The target was a DUF2787 domain-containing protein from Desulfobacteraceae.

Target sequence: MNIQQHTYPLPVSESLLNILEQEIQKSDVSGNHPTIVNFRDPKYSPETGGFHPVEVMVSATGEILYITDFAYVGYPAELAKDIDFDFSMGVTQCYGQEYSICQNQTLFNIWQENFCCYYDMGIYKISVTEVK

Starting binder sequence: NEEDEEEELENIILYLRQMKKDIEAFLEKIVGSDDEEKREKVEIMLEKILRAKEKFREEFSEIPPFKELFEKVEKKFEEIEETLKERLEELER

The two are predicted to dock like this:
């Protein structure tokens, strides 16, 4: 499955696209269904912190549908959406508030460079799941 | 518009605050790693933060109407930078 490059309301970097393509290609998925790529730091906990889980959903045609960053919040701690870039709906959700997706372009650039850095450092354990 | 810029600057401040905590937690967890491996990871993060700060300045190249918020964003970048530089100095002994 090849990830689409030029259909997004945010400036998705070549590095982010390459990460998604590599991880999907490594997996046993057929590429004929929507696919979820989950990135998780096994050392992340509400007690010690760490790097947040990230989930990306890609359509059967290789379009990124959403990118979600999660964090533990509350007491007792529960995992909840921290920042959500929903390309399909055209919205960004940040810290409990919703915005038009174009409104947070600089935040997205900072976020995606940070995510790609953490990926390159090898901290994530990655899983790929088809949605049938 | 100016309200959209203000809201984004506030979101960036919140994200950088969280990023600083995440980096600090990471730095505490790499205590037992090989010193060269640790130094390489810290250098990668430092280069990333410096590049992100430069890109932020380019996107806000003129002084924005929310100068105080702009300065808060820069201060958050600098705090993260200082944390990483301090750790790098410790690892270069």
């Amino acid at each position: 499955m090849n990830i689409q490059q030029h259909t997004y309301p945010l400036p998705v970097s070549e590095s982010l696209l390459n990460i998604l393509e590599q991880e999907i290609q490594k997996s046993d998925v057929s590429g004929n269904h929507p696919t979820i790529v989950n990135f998780r730091d096994p050392k992340y906990s509400p007690e010690t912190g760490g790097f947040h889980p990230v989930e990306v959903m890609v359509s059967a045609t290789g379009e990124i549908l959403y990118i979600t960053d999660f964090a533990y919040v509350g007491y007792p701690a529960e995992l909840a959406k921290d920042i959500d870039f929903d390309f399909s709906m055209g919205v960004t959700q940040c810290y409990g508030q919703e915005y038009s997706i174009c409104q947070n372009q600089t935040l997205f650039n900072i976020w995606q460079e940070n995510f790609c850095c953490y990926y390159d450092m090898g901290i994530y354990k990655i899983s790929v799941t088809e949605v049938k | 518009n100016e309200e959209d810029e203000e809201e984004e600057l506030e979101n960036i401040i919140l994200y950088l605050r969280q990023m600083k905590k995440d980096i600090e937690a990471f730095l505490e967890k790499i205590v037992g790693s090989d010193d060269e491996e640790k130094r390489e990871k810290v250098e990668i993060m430092l280069e990333k933060i410096l590049r992100a700060k430069e890109k932020f300045r380019e996107e806000f190249s003129e002084i924005p109407p929310f100068k105080e918020l702009f300065e808060k964003v820069e201060k958050k970048f600098e705090e993260i930078e200082e944390t990483l530089k301090e750790r790098l100095e410790e690892l270069e002994r």

All structures and binding effects described here were computed, and none was measured.

## Candidate 1: position 59

The p.Glu59Lys variant was predicted to bind about as well as the starting design. Glu59, in the binder's second helix, had hydrogen-bonded to target Thr106 and Asn109, whereas lysine only grazed Thr106. Those bonds therefore seemed dispensable. The starting design remained the current lead.

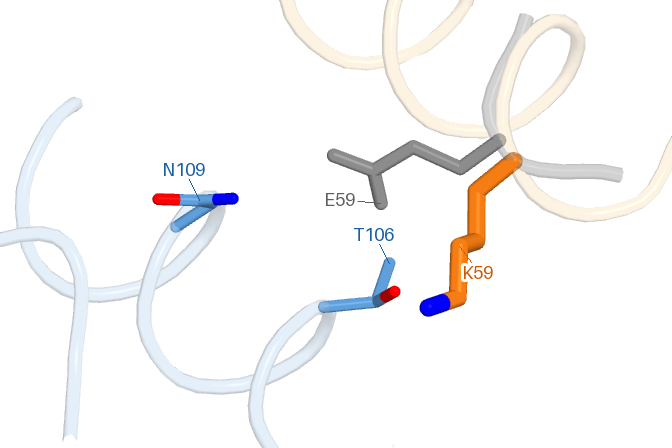
The p.Glu59Lys substitution beside target Thr106 and Asn109, with the old side chain in gray, the new one in orange and target residues in blue. Each close-up shows one of several predicted models, with close polar atoms joined by dashes; the text goes by what most predictions agree on, which may be fewer bonds.

## Candidate 2: position 8

The substitution p.Glu8Asp, in the first helix, was expected to strengthen binding. Glu8 had hydrogen-bonded to the backbone of target Gln105, Thr106 and Leu107. Aspartate kept the latter two bonds and added one to the Thr106 side chain. Its shorter reach may have seated the carboxylate better against the exposed backbone amides of this target helix. It became the current lead.

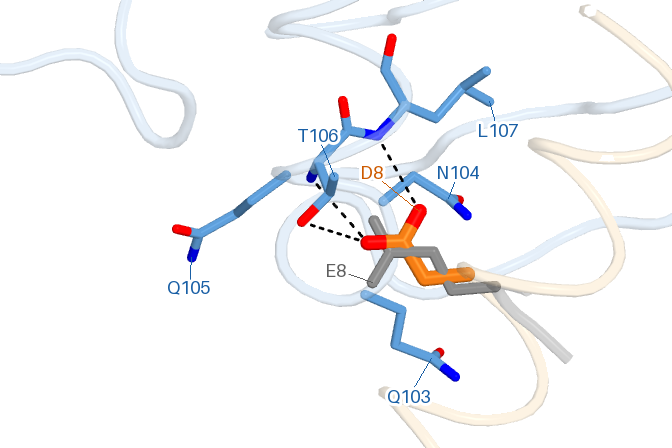
The p.Glu8Asp substitution with target residues Gln103 through Leu107.

## Candidate 3: positions 33, 45 and 48

After p.Ser33Asp, p.Met45Leu and p.Lys48Leu, the modelled interface was more stable. In the second helix, Leu45 retained target Met121 and exchanged Phe51 for Tyr118. Leu48 lay against target Glu113, Asn114 and Cys117, where lysine had touched only Cys117. Loop position 33 made no lasting contact either way. Closer nonpolar packing was a likely explanation, although no substitution was tested alone. All three were carried forward.

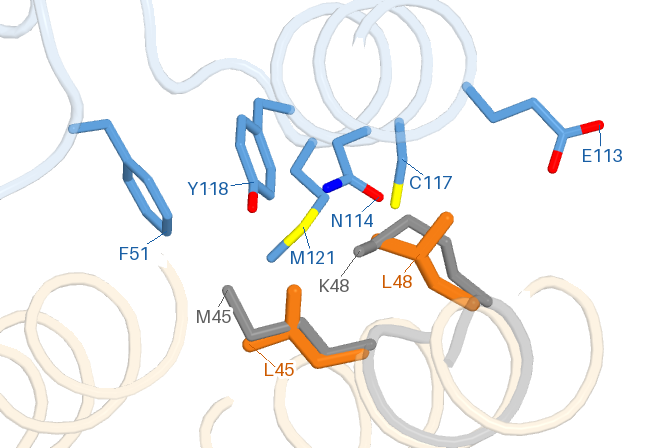
The p.Lys48Leu and p.Met45Leu substitutions with target Phe51, Glu113, Asn114, Cys117, Tyr118 and Met121.

## Candidate 4: positions 25, 45, 51 and 59

With p.Ala25Gly, p.Leu45Phe, p.Arg51His and p.Glu59Asp, predicted binding was worse. Gly25 lost alanine's contact with target Gly49, and Phe45 reached target Phe51, which binder Asp22 no longer touched. His51 and Asp59 hydrogen-bonded to target Glu113 and Thr106, respectively, but binder Lys55 lost its salt bridge to Glu113. Aromatic crowding or a helix loosened by glycine may have contributed. The current lead was retained.

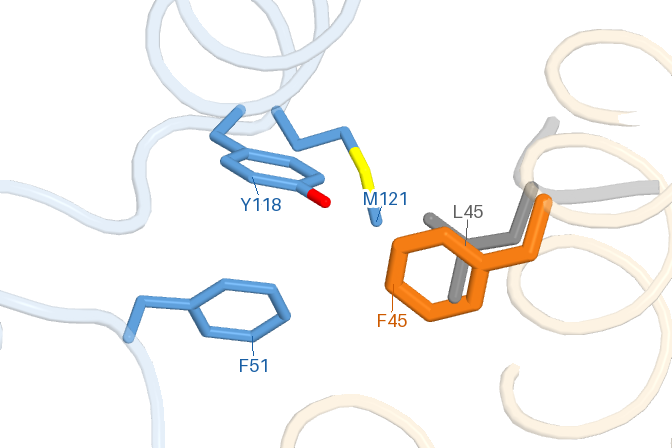
The p.Leu45Phe substitution with target Phe51, Tyr118 and Met121.

## Candidate 5: positions 7, 14, 25 and 29

The variant carrying p.Glu7Met, p.Leu14Trp, p.Ala25His and p.Lys29Gln was predicted to bind less well. Lys29 had hydrogen-bonded to target Thr48 and the backbone of Lys43 and Gly49; glutamine merely touched Lys43. Met7 lost a hydrogen bond to target Gln103, while Trp14 stayed against target Tyr95. New bonds from His25 to the backbone of target Thr48 and Gly49 apparently did not compensate, and the candidate was set aside.

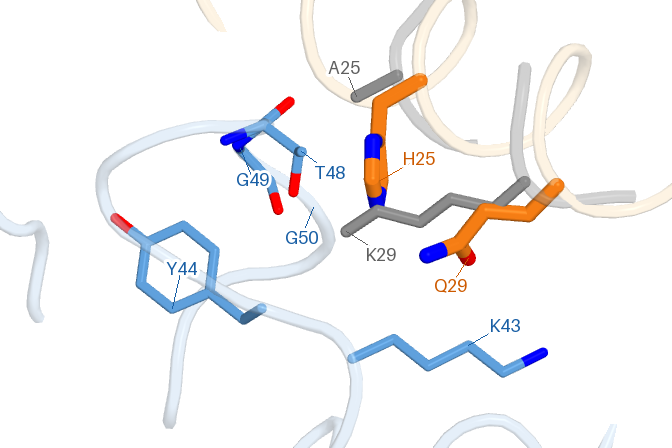
The p.Lys29Gln and p.Ala25His substitutions with target Lys43, Tyr44, Thr48, Gly49 and Gly50.

## Candidate 6: positions 11, 12 and 22

Together, p.Asn11Leu, p.Ile12Glu and p.Asp22Tyr were expected to weaken binding greatly. Ile12 had rested on target Thr106, Leu107 and Ile110, but glutamate kept only Thr106, probably because a charge suited this nonpolar patch poorly. Leu11 added contact with target Tyr95 and Tyr22 with target Tyr118, so broader contact did not ensure a better design. None was adopted.

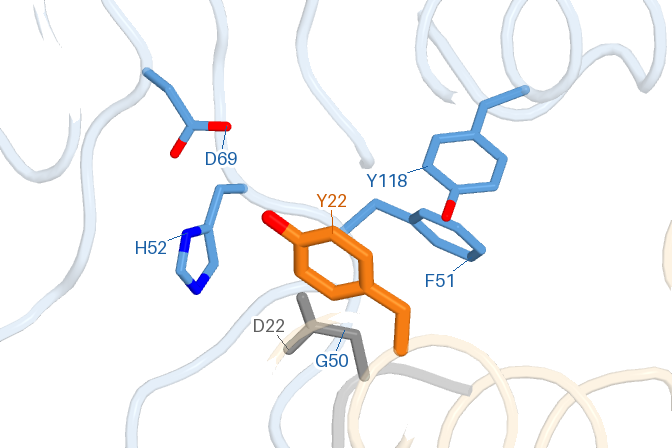
The p.Asp22Tyr substitution with target Gly50, Phe51, His52, Asp69 and Tyr118.

## Candidate 7: positions 7, 29 and 48

The computed interface was less stable after p.Glu7Arg, p.Lys29Thr and p.Leu48Ile. Arg7 kept target Tyr99 but lost the bond to Gln103, and Ile48 traded target Glu113 for Tyr118. Thr29 made no lasting contact, presumably being too short to reach the target loop that lysine had held. The current lead stood.

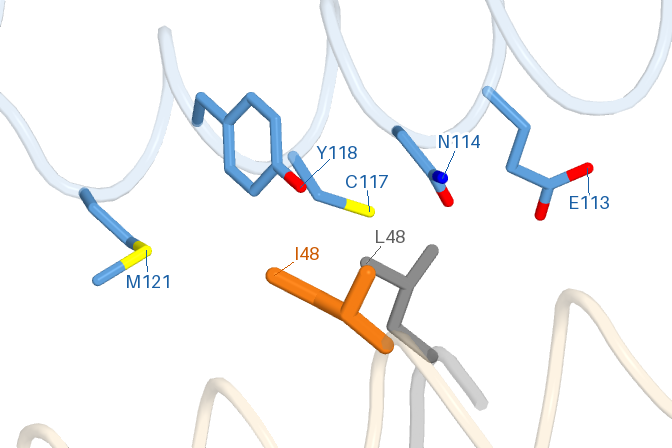
The p.Leu48Ile substitution with target Glu113, Asn114, Cys117, Tyr118 and Met121.

## Candidate 8: positions 12, 14, 29 and 48

For the combination of p.Ile12Val, p.Leu14Ile, p.Lys29Asn and p.Leu48Val, modelled binding declined. Val12 and Ile14 preserved their predecessors' contacts. Asn29, however, touched target Thr48 without any of lysine's hydrogen bonds, and the smaller Val48 lost target Glu113. These two shortened side chains were the likelier causes. The candidate was not kept.

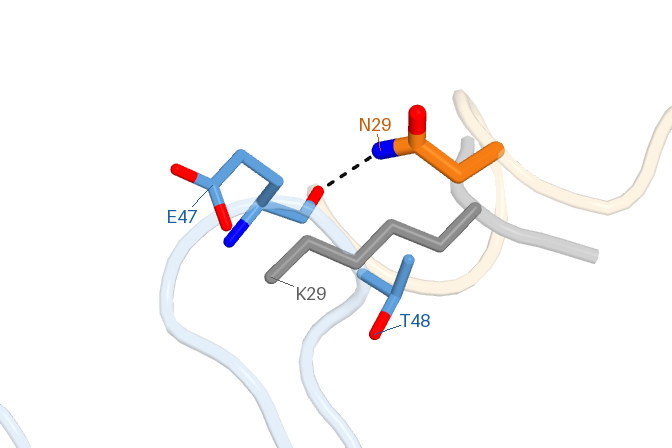
The p.Lys29Asn substitution near target Glu47 and Thr48, with the old binder superimposed on the new pose.

## Candidate 9: position 45

The p.Leu45Pro variant was predicted to bind far more weakly. Leucine had nestled against target Tyr118 and Met121; proline only brushed Met121, and binder Lys41 lost that residue too. Proline lacks the amide hydrogen needed for helical bonding, so it probably distorted the second helix as well as removing packing. Leu45 was retained.

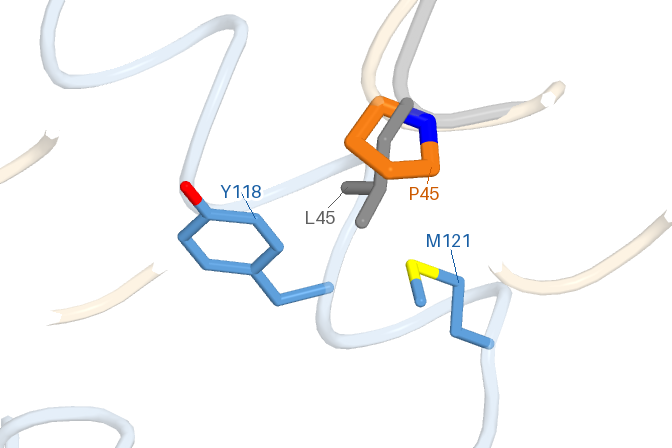
The p.Leu45Pro substitution with target Tyr118 and Met121.

## Candidate 10: positions 4, 18, 25 and 29

The set p.Asp4Ser, p.Gln18Leu, p.Ala25Glu and p.Lys29Leu was expected to weaken binding. Ser4 lost a hydrogen bond to target Gln103, and Leu18 abandoned its bond to target His52 to lie against Tyr95. Glu25 and Leu29 both touched target Thr48, but lysine's bonds to that loop disappeared. Packing seemed a poor replacement for these polar interactions, and the current lead was unchanged.

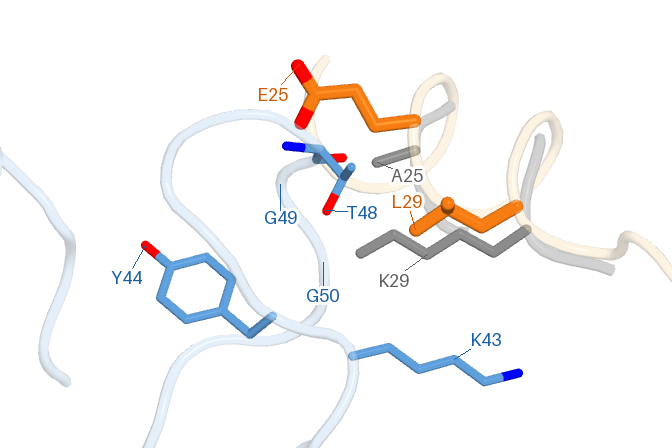
The p.Lys29Leu and p.Ala25Glu substitutions with target Lys43, Tyr44, Thr48, Gly49 and Gly50.

## Candidate 11: positions 14, 15 and 60

Following p.Leu14Tyr, p.Tyr15Val and p.Phe60Ser, the predicted interface was much less stable. Tyr15 had fitted among target Ile83, Leu107, Ile110 and Trp111 and hydrogen-bonded to Asn114; valine reached only Leu107. Emptying this hydrophobic pocket probably outweighed the new bond from Tyr14 to target Asp82. Ser60, in a loop, gave up only a marginal contact with target Thr106. None was carried forward.

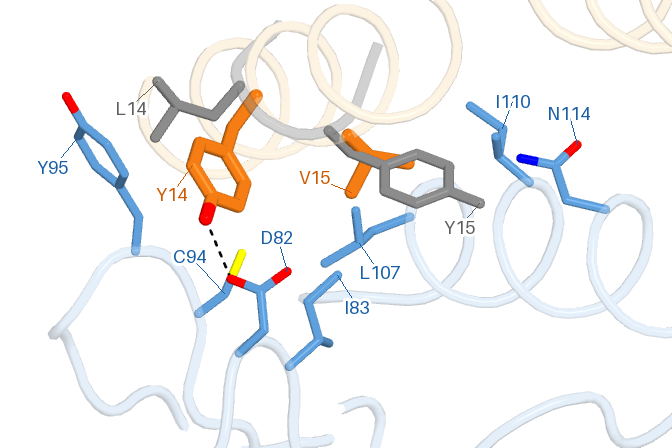
The p.Tyr15Val and p.Leu14Tyr substitutions with target Asp82, Ile83, Cys94, Tyr95, Leu107, Ile110 and Asn114.

## Candidate 12: position 45

For p.Leu45Tyr, computed binding was far worse. Tyrosine hydrogen-bonded to target Tyr118 and reached Phe51 but lost Met121. Binder Asp22, Lys29 and Lys41 also lost packing contacts, suggesting that the ring was too bulky for the site, as phenylalanine may have been in candidate 4. Leucine stayed.

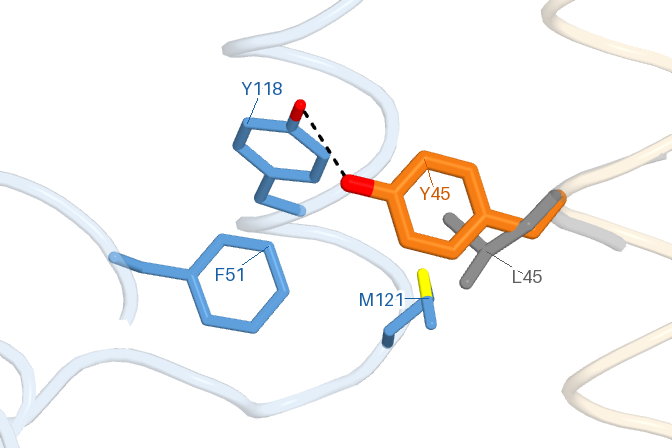
The p.Leu45Tyr substitution with target Phe51, Tyr118 and Met121.

## Candidate 13: positions 7, 22, 25 and 41

The variant with p.Glu7Leu, p.Asp22Leu, p.Ala25Ser and p.Lys41Ser was predicted to bind far less well. It could not be placed reliably on the target, so its contacts offered no explanation. Leucine side chains could not have reproduced the bonds from Glu7 to target Gln103 or from Asp22 to target His52, but the cause remained uncertain. The current lead was kept.

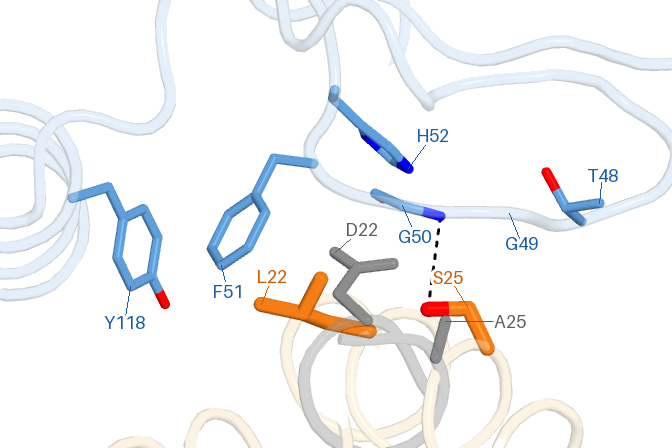
The p.Asp22Leu and p.Ala25Ser substitutions with target Thr48 through His52 and Tyr118.

## Candidate 14: position 44

The substitution p.Ile44Met was expected to leave binding essentially unchanged. Methionine preserved this second-helix contact with target Met121 and extended to Asp120, while binder Asp8 lost some contact with target Thr106. Either nonpolar side chain seemed adequate, and Ile44 was retained.

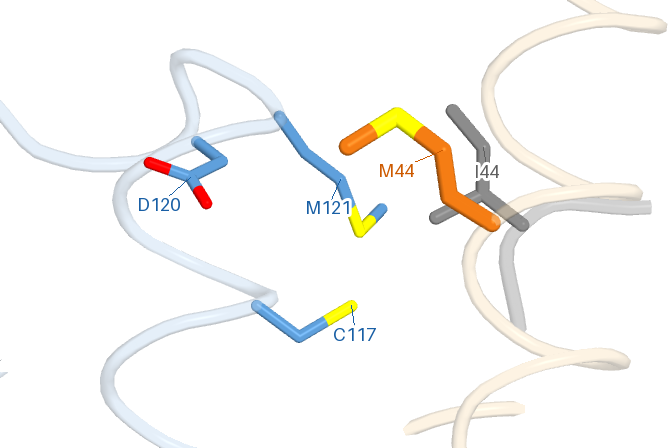
The p.Ile44Met substitution with target Cys117, Asp120 and Met121.

## Candidate 15: positions 19, 22, 25 and 56

The modelled interface was far less stable after p.Met19Arg, p.Asp22Thr, p.Ala25Ile and p.Phe56Ile. Arg19 moved from target Asn114 to Tyr118, and Thr22 bonded to the backbone of target Gly50 instead of His52. Ile25 stayed on target Gly49, and Ile56 gained target Ile110. Binder Lys29, though unaltered, lost its bonds to target Lys43 and Thr48, suggesting a disturbed fit along that loop. The candidate was discarded.

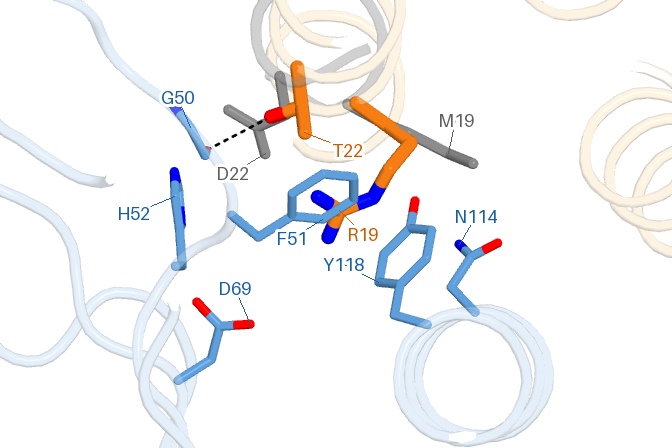
The p.Asp22Thr and p.Met19Arg substitutions with target Gly50, Phe51, His52, Asp69, Asn114 and Tyr118.

## Candidate 16: positions 12, 52, 74 and 77

With p.Ile12Val, p.Ala52Gln, p.Glu74Ile and p.Phe77Tyr, predicted binding improved. Alanine at position 52 had made no lasting contact, whereas glutamine hydrogen-bonded to target Glu113 and Asn114. Val12 kept isoleucine's partners. In the third helix, Ile74 stayed clear of the target, and Tyr77, like phenylalanine, only skimmed target Ile110. The Gln52 amide, both a donor and an acceptor, offered a plausible explanation but was not tested alone. This became the current lead.

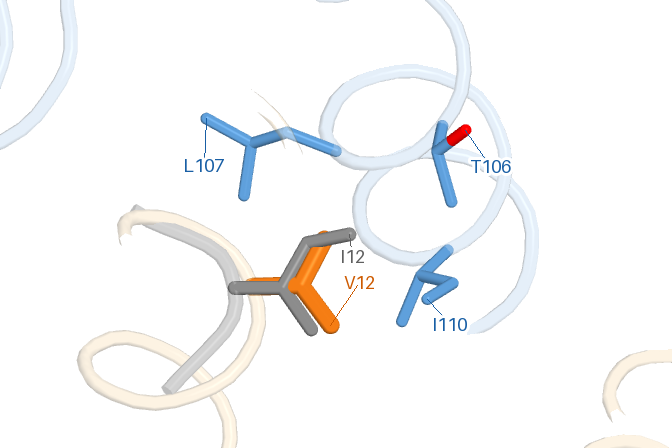
The p.Ile12Val substitution with target Thr106, Leu107 and Ile110.

## Candidate 17: position 14

The p.Leu14Lys variant was predicted to bind about as well as the current lead. Lysine rested on target Tyr95 as leucine had, probably using its hydrocarbon stem, although binder Asn11 lost its packing against target Tyr99. Leu14 was retained.

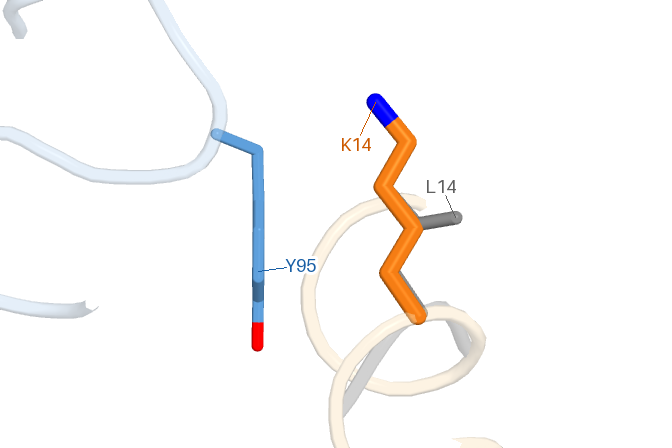
The p.Leu14Lys substitution with target Tyr95.

## The final design

Candidate 16 was the best overall, with a confidently modelled interface and far better predicted binding than the starting design. It carried p.Glu8Asp, p.Ile12Val, p.Ser33Asp, p.Met45Leu, p.Lys48Leu, p.Ala52Gln, p.Glu74Ile and p.Phe77Tyr.

Final binder sequence: NEEDEEEDLENVILYLRQMKKDIEAFLEKIVGDDDEEKREKVEILLELILRQKEKFREEFSEIPPFKELFEKVIKKYEEIEETLKERLEELER

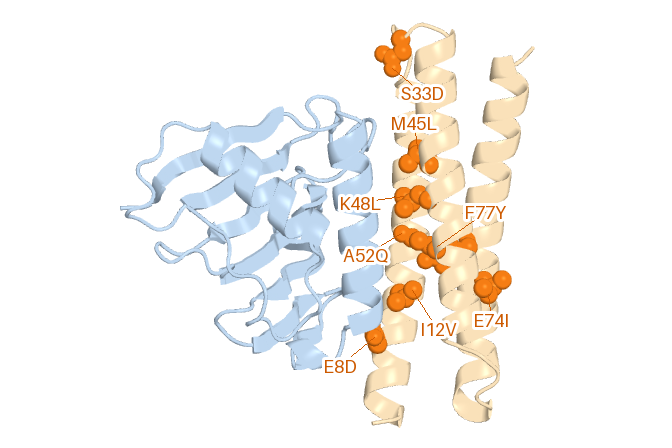
The final complex, with the target in pale blue, the binder in pale orange and side chains differing from the start as orange spheres.

## What the predictions favored

On the binder's first helix, the predictions favored a short carboxylate at position 8 against the target Thr106–Leu107 backbone, the only gain traced to a single substitution. They also favored valine or isoleucine at 12 against target Leu107 and Ile110, and tyrosine at 15 in the adjoining pocket. Asp22 belonged beside target Gly50 and Phe51, and the long Lys29 supplied hydrogen bonds to the target loop containing Lys43, Thr48 and Gly49. Every candidate replacing Glu7, Asp22, Ala25 or Lys29 fared worse, though always alongside other substitutions.

On the second helix, the predictions favored leucine at 45 against target Tyr118 and Met121, leucine at 48 against target Cys117, and glutamine at 52 for target Glu113 and Asn114. Positions 14, 44 and 59 tolerated the replacements tested singly. The clearest things to avoid were proline and tyrosine at 45. Less directly, the predictions argued against a charge at 12, a small residue at 15 and the loss of Lys29's bonds to the target loop.